# Reading a minibinder's interface with a GAF domain

Target, a GAF domain-containing protein from Hyphomicrobiales: MTTSVNDYWDEFMAAVAEPDQPRRAFEVLQRITEETVGTKLFTAMTYDSLAGLARRTYSGNETAYPTGGFKPMSLGIWSETVIEKQQPYISNTIEQIAEVFTDWPLIQSLGCESGCNIPVVVAGAVVGTLNLLDVKGHYTPERMAIAMQLRPFAAIAFMAADKAAARDAAAA

Starting minibinder, 70 residues: MTYRERFLEILRDAMRMQGFSDEEIDRWLEEAPLFREDVAEALEVIDRTETEEEFEEAYIKALAELVGPT

The predicted pose of the binder on its target:
Amino acid sequence: MTTSVNDYWDEFMAAVAEPDQPRRAFEVLQRITEETVGTKLFTAMTYDSLAGLARRTYSGNETAYPTGGFKPMSLGIWSETVIEKQQPYISNTIEQIAEVFTDWPLIQSLGCESGCNIPVVVAGAVVGTLNLLDVKGHYTPERMAIAMQLRPFAAIAFMAADKAAARDAAAA
Amino acid sequence: MTYRERFLEILRDAMRMQGFSDEEIDRWLEEAPLFREDVAEALEVIDRTETEEEFEEAYIKALAELVGPT
């Protein structure tokens, strides 16, 4: 019997209802991802593509990849694929990672030599990505088909993050 | 060359790899207030490193925080 991402909706929506966002929704999404796809490192990046900005909104490893402020959105083949064409970017060797990710030594030190970046599209724009990293060759076509099913969960998690940020700004 | 100077060269090279022109890199380093704050925080950590091993660990972590899609 194969665990389906759809088995997690009640638990996920219970987490989304909690006030502590983005943490709660992405924590459950990380666990869903670990149990259905496999991921040694799970992060979520928020994008404002009009401003050319990115920010890590959630990290499964705060020591190595802390959440933080806005940074320049990457350009070139990665952003053409993920932001402009709104397609996943898949790297299945550390050599492929090293071609576009300057942090490849940190990635490798975590036991990771493959990864994928899954764009989450809302209202015509990439609002964020899920970034999954694992051992060499982990993100096969079969695993990617499952990983793409995470997008509805991710869209809700990113929108919950925005809602919580607006709430907190209004209360300040 | 100091570790600070070496880090700034490494950061510029990483931004070129990410697709930025030298003019765009200068704008980010000189004019983007939140990015400049983050770079300043990284430089404080870099300034405290004393060995090549400490420096390498610090700059790799700083790059992960400042650039790239991870």

The site is built largely from two target loops, T63–G76 and F101–D103, alongside helical residues such as W78 and P105 and strand residues such as R56 and N131. The starting binder meets it with residues from four helices, the loop after helix 1 and its C-terminal tail.

All structures and outcomes here are computed, and none has been confirmed by experiment. Each design is made from, and compared with, the best one so far, the incumbent.

## T51S

The binder takes T51S, and predicted binding is about the same. This loop position makes no steady target contact with or without threonine's methyl group. Binder W28 loses contact with target K71 at no evident cost, and the starting design remains the incumbent.

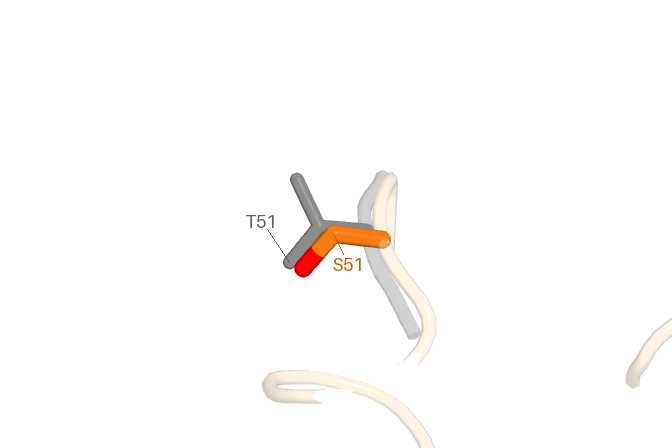
T51S, with the old side chain gray and the new one orange; target residues, blue in close-ups, are too distant to appear here. The close-ups each come from a single predicted structure, whose polar contacts are dashed; the description keeps to bonds found in a majority of the models.

## W28Y

With W28Y, modelled binding drops. The helix 2 tryptophan rests against target L53, K71 and P72, whereas the tyrosine variant cannot be placed reliably. A smaller, more polar ring probably covers this patch less well.

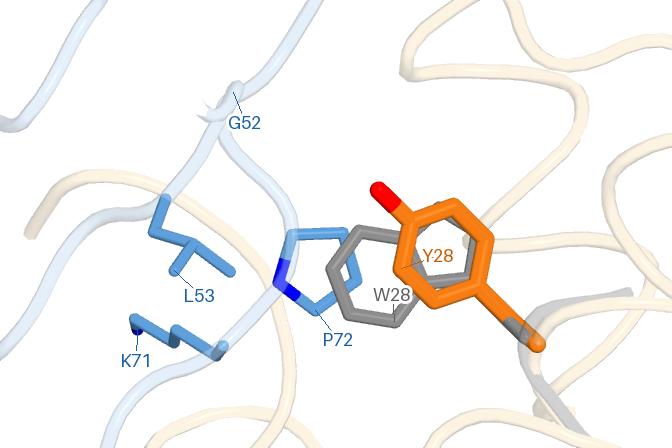
W28Y laid onto the incumbent's pose, beside target G52, L53, K71 and P72.

## P69L

The predicted consequence of P69L for complex formation is a gain. Both side chains contact target W78 and F101, but leucine reaches farther and frees the tail's backbone, which may improve the fit against those rings.

Hydrogen bonds from binder positions 69, 18 and 67 to target N131, S74 and K71, respectively, disappear. Meanwhile binder E65 gains a backbone hydrogen bond to target K71, and binder T70 reaches target L133. This design becomes the incumbent.

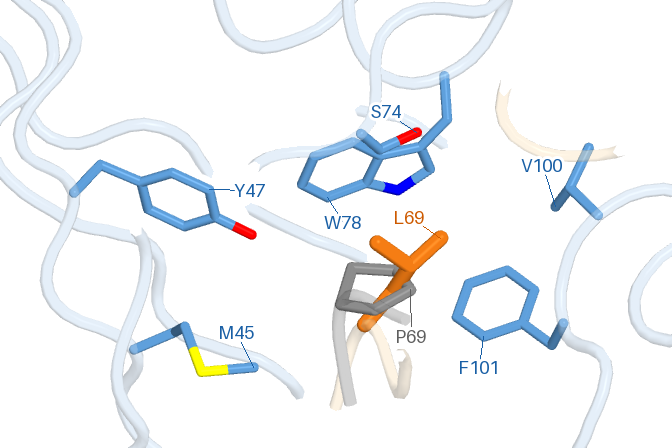
P69L among target M45, Y47, W78 and F101.

## F20L

Put simply, F20L is expected to make the binder stick less tightly. The loop phenylalanine spans target P72, S74 and L75, while leucine reaches only P72. New contacts from binder W28 and F35 to target K71 apparently do not compensate.

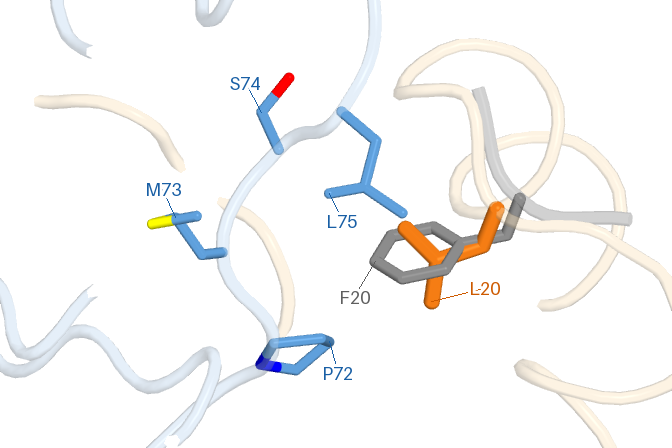
F20L beside target P72, M73, S74 and L75.

## A14N

Computed affinity after A14N turns out far lower. The helix 1 alanine sits against target T102, and the variant has no dependable docking position. There is probably too little room for a larger, polar amide.

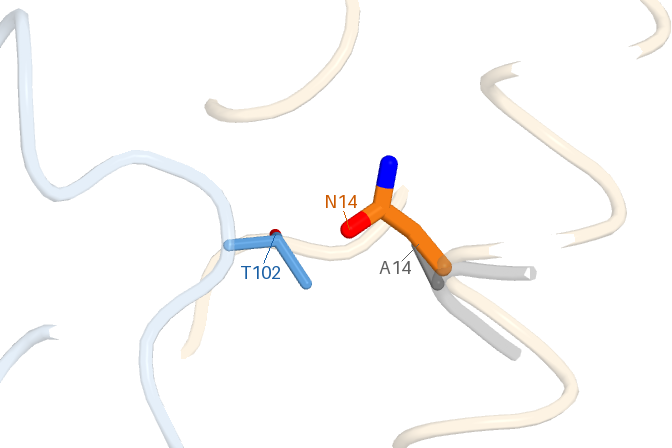
A14N opposite target T102.

## E24L

Substituting E24L brings a steep decline in predicted binding. The helix 2 glutamate only grazes target L75, yet leucine leaves the binding mode uncertain. That marginal contact does not explain so large a loss.

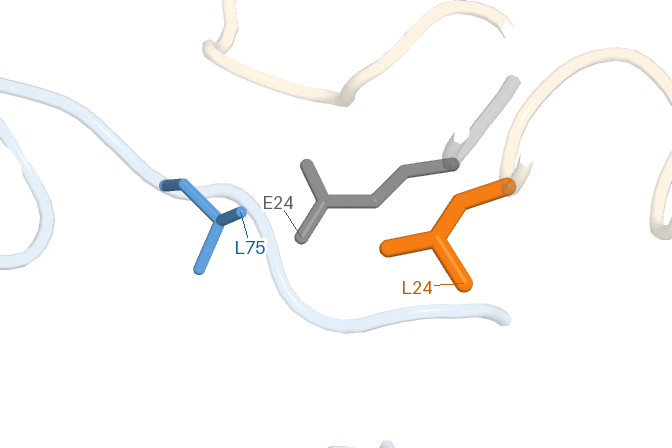
E24L near target L75.

## L66Q

With L66Q, binding falls sharply in the model. Both residues merely brush target K71 and P72, so the contacts offer no explanation. Leucine may help hold helix 4 against the rest of the binder.

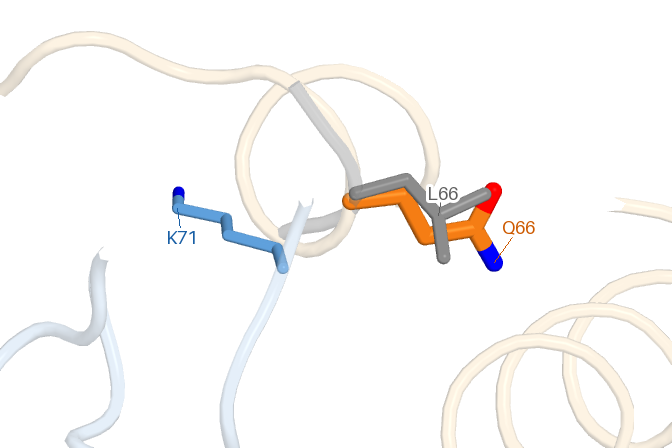
L66Q near target K71.

## M17A

M17A means a large predicted loss in complex formation. Methionine extends from helix 1 across target E99, V100 and T102. Alanine presumably cannot span that surface, and no convincing complex emerges.

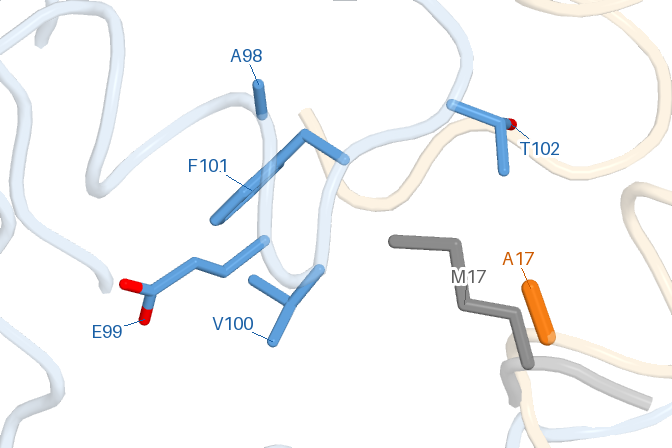
M17A beside the target stretch from A98 to T102.

## E24D + D38E

Together, E24D + D38E make the binder stick more tightly in the prediction. Both keep their negative charge. Position 24 still skims target L75, while the longer side chain at 38, on helix 3, now settles against target G69. Binder F20 adds target M73, and binder F35 adds target K71.

The extra reach is a plausible cause, but neither substitution is tested alone. Both join P69L in the incumbent.

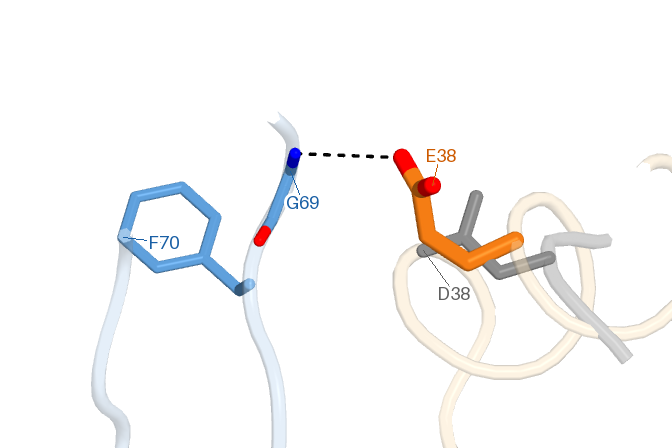
D38E beside target G69 and F70.

## Q18H + V67W

Predicted affinity following Q18H + V67W is much lower. In the incumbent, binder Q18 lies against target S74 and forms backbone hydrogen bonds with target L75 and G76, while binder V67 hardly meets target K71 and T102. The variant's placement is unresolved. Either new ring could crowd the interface, and their effects cannot be separated.

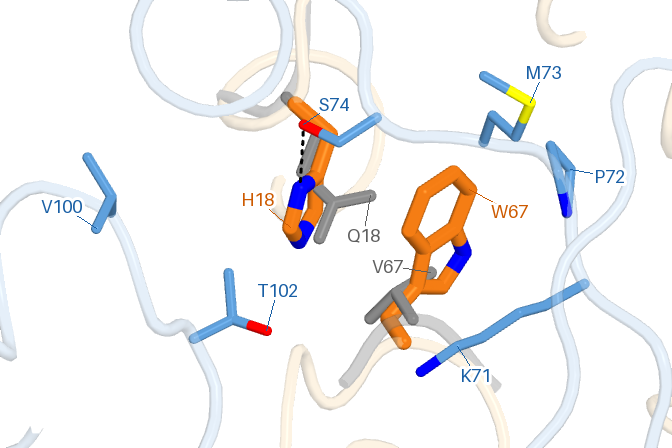
Q18H + V67W near target K71, S74, V100 and T102.

## F35W + A64Y

The binder takes F35W + A64Y, and modelled binding declines heavily. Position 35 keeps its contacts with target K71 and P72. On helix 4, Y64 keeps target D103 and gains L106, but loses alanine's contact with target Y65 and its backbone hydrogen bonds to target R56 and K71.

Binder I60 and K61 also lose contacts. This suggests that tyrosine displaces the helix, although F35W may share the blame.

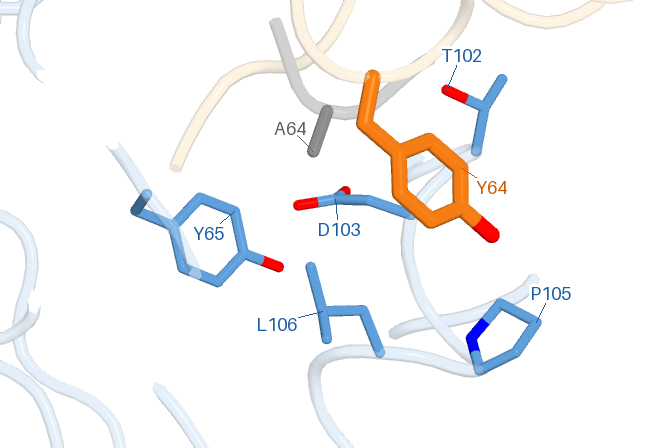
A64Y among target Y65, D103, P105 and L106.

## W28I + A64Y

With W28I + A64Y, computed binding drops steeply. The pair removes the broad ring covering target L53 and P72 and adds bulk beside target Y65 and D103, leaving no trustworthy bound arrangement. Both designs containing A64Y fare badly, but neither isolates it.

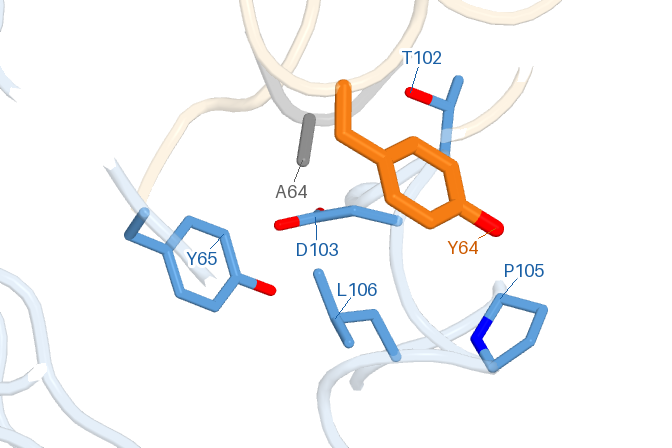
A64Y near target Y65, T102, D103 and L106.

## Q18V

For Q18V, the modelled consequence is a loss of binding. Valine keeps the contact with target S74 and the backbone hydrogen bond to L75, but loses the one to G76. Its β-branched shape may shift the backbone at the end of helix 1. A new salt bridge between binder E65 and target R56 does not rescue the design.

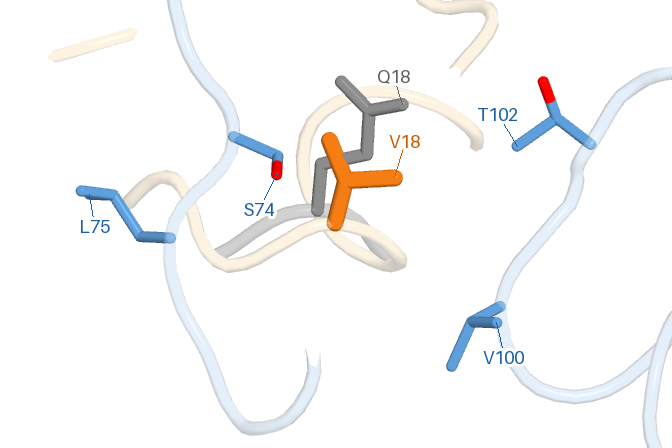
Q18V beside target S74, L75, V100 and T102.

## I60G + L69V

I60G + L69V is predicted to loosen the binder's hold greatly. Glycine gives up isoleucine's packing against target P105 and L106, and binder K61 loses its hydrogen bond to target T63. Binder V69 still meets target W78 and F101 but lacks the incumbent's backbone hydrogen bond to target N117. Lost nonpolar surface and a floppier helix 4 could both contribute.

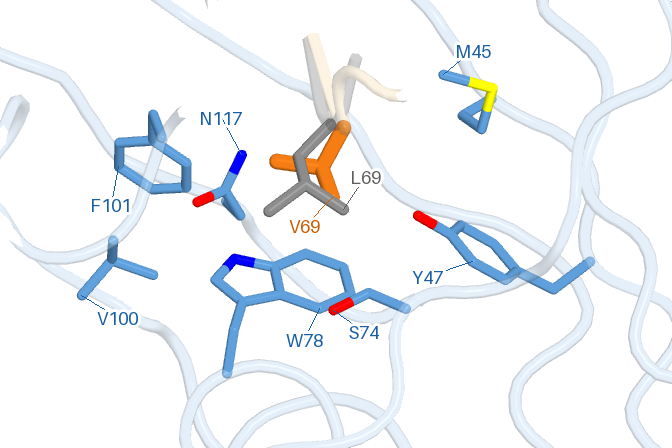
L69V among target W78, F101 and N117.

## F35I

Affinity after F35I comes out far lower in the model. Isoleucine retains target K71 and P72 and even adds L53 and F70, while binder F20 loses target M73. The contacts alone do not account for the drop; the flat ring may position helix 3 better.

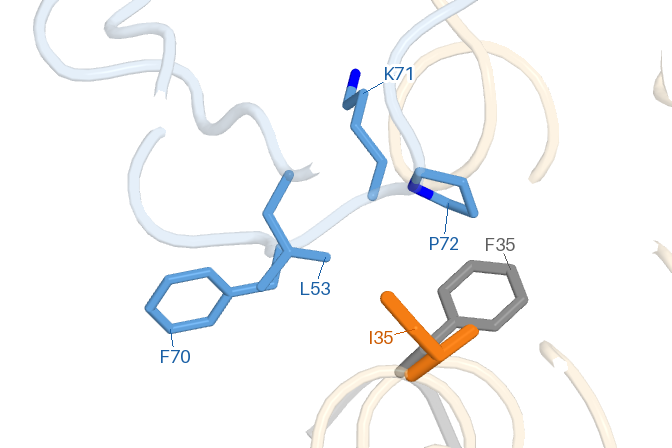
F35I beside target L53, F70, K71 and P72.

## F20M

Introducing F20M causes a large decline in predicted binding. Phenylalanine covers target P72 through L75 in the incumbent, but methionine, like leucine, holds only P72. This stretch seems to need the ring's broad face as well as its hydrophobicity.

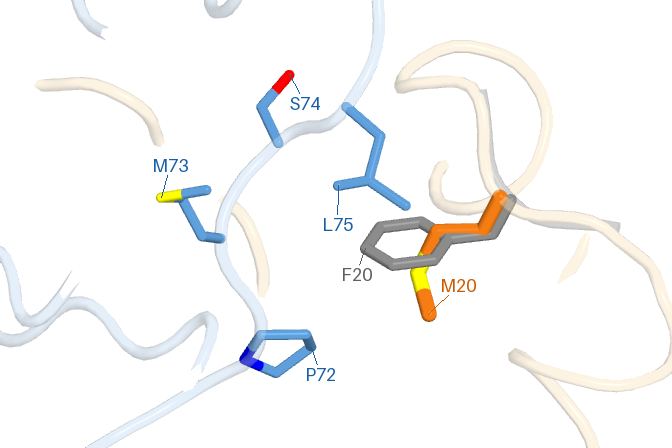
F20M alongside target P72, M73, S74 and L75.

## E38I

With E38I, modelled binding weakens. Isoleucine still rests on target G69, but binder F20 loses target M73, and binder A64 loses its backbone hydrogen bond to target K71. A long, flexible, polar side chain may suit this position better than a branched, greasy one.

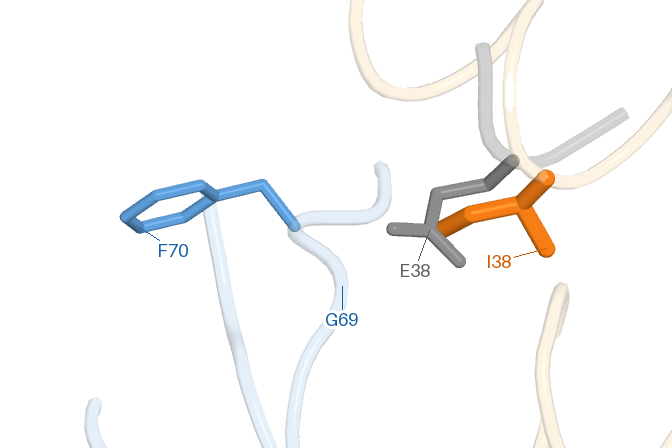
E38I near target G69 and F70.

## T70I

T70I yields a predicted gain in complex formation. The terminal threonine contacts target L41 and L133. Isoleucine leaves L41 and nestles among target Y65, F101, I107, N131 and L133, keeping the backbone hydrogen bond to target R56.

A larger side chain without a hydroxyl probably suits this mostly nonpolar pocket, even though binder L69 loses its hydrogen bond to target N117. The substitution is kept.

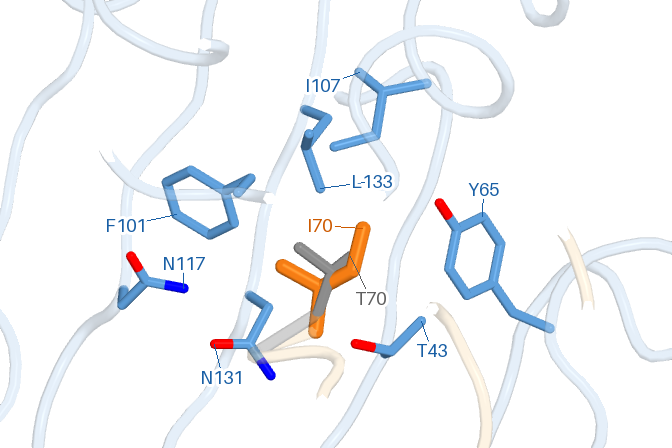
T70I among target Y65, F101, I107, N131 and L133.

## What this target wants

The best design carries E24D + D38E + P69L + T70I. Its predicted binding is far better than the start's, and its interface is modelled with confidence.

Final sequence: MTYRERFLEILRDAMRMQGFSDEDIDRWLEEAPLFREEVAEALEVIDRTETEEEFEEAYIKALAELVGLI

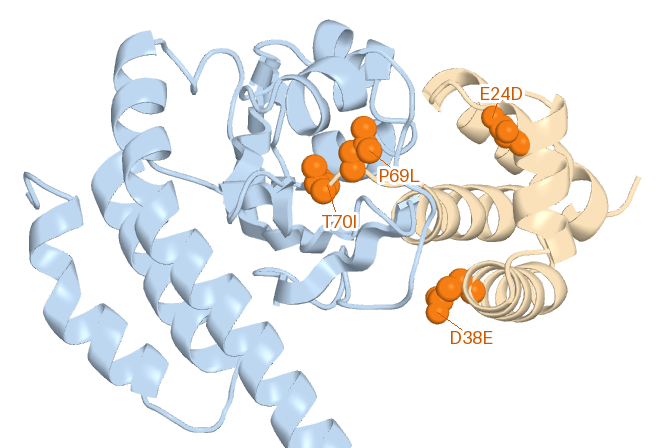
The final complex, with the target pale blue, the binder pale orange and the side chains that differ from the start as orange spheres.

The predictions favor a hydrophobic binder tail, with leucine at 69 against target W78 and F101, and isoleucine at 70 in the pocket lined by target Y65, I107 and L133. Around target P72 they favor the binder's aromatics F20, W28 and F35. Near target T102 they prefer a small alanine at binder position 14 and a long methionine at 17, with glutamine at 18 pairing its backbone with target L75 and G76.

Evidence from paired substitutions is less direct, but it supports keeping binder I60 and a small residue at 64, along with the acidic pair D24 and E38. The models argue against nonpolar replacements for those acids, against trading the rings for aliphatic side chains, and against adding bulk where alanine sits close to the target. They also favor keeping binder L66, a reminder that a position with little target contact is not necessarily free to change.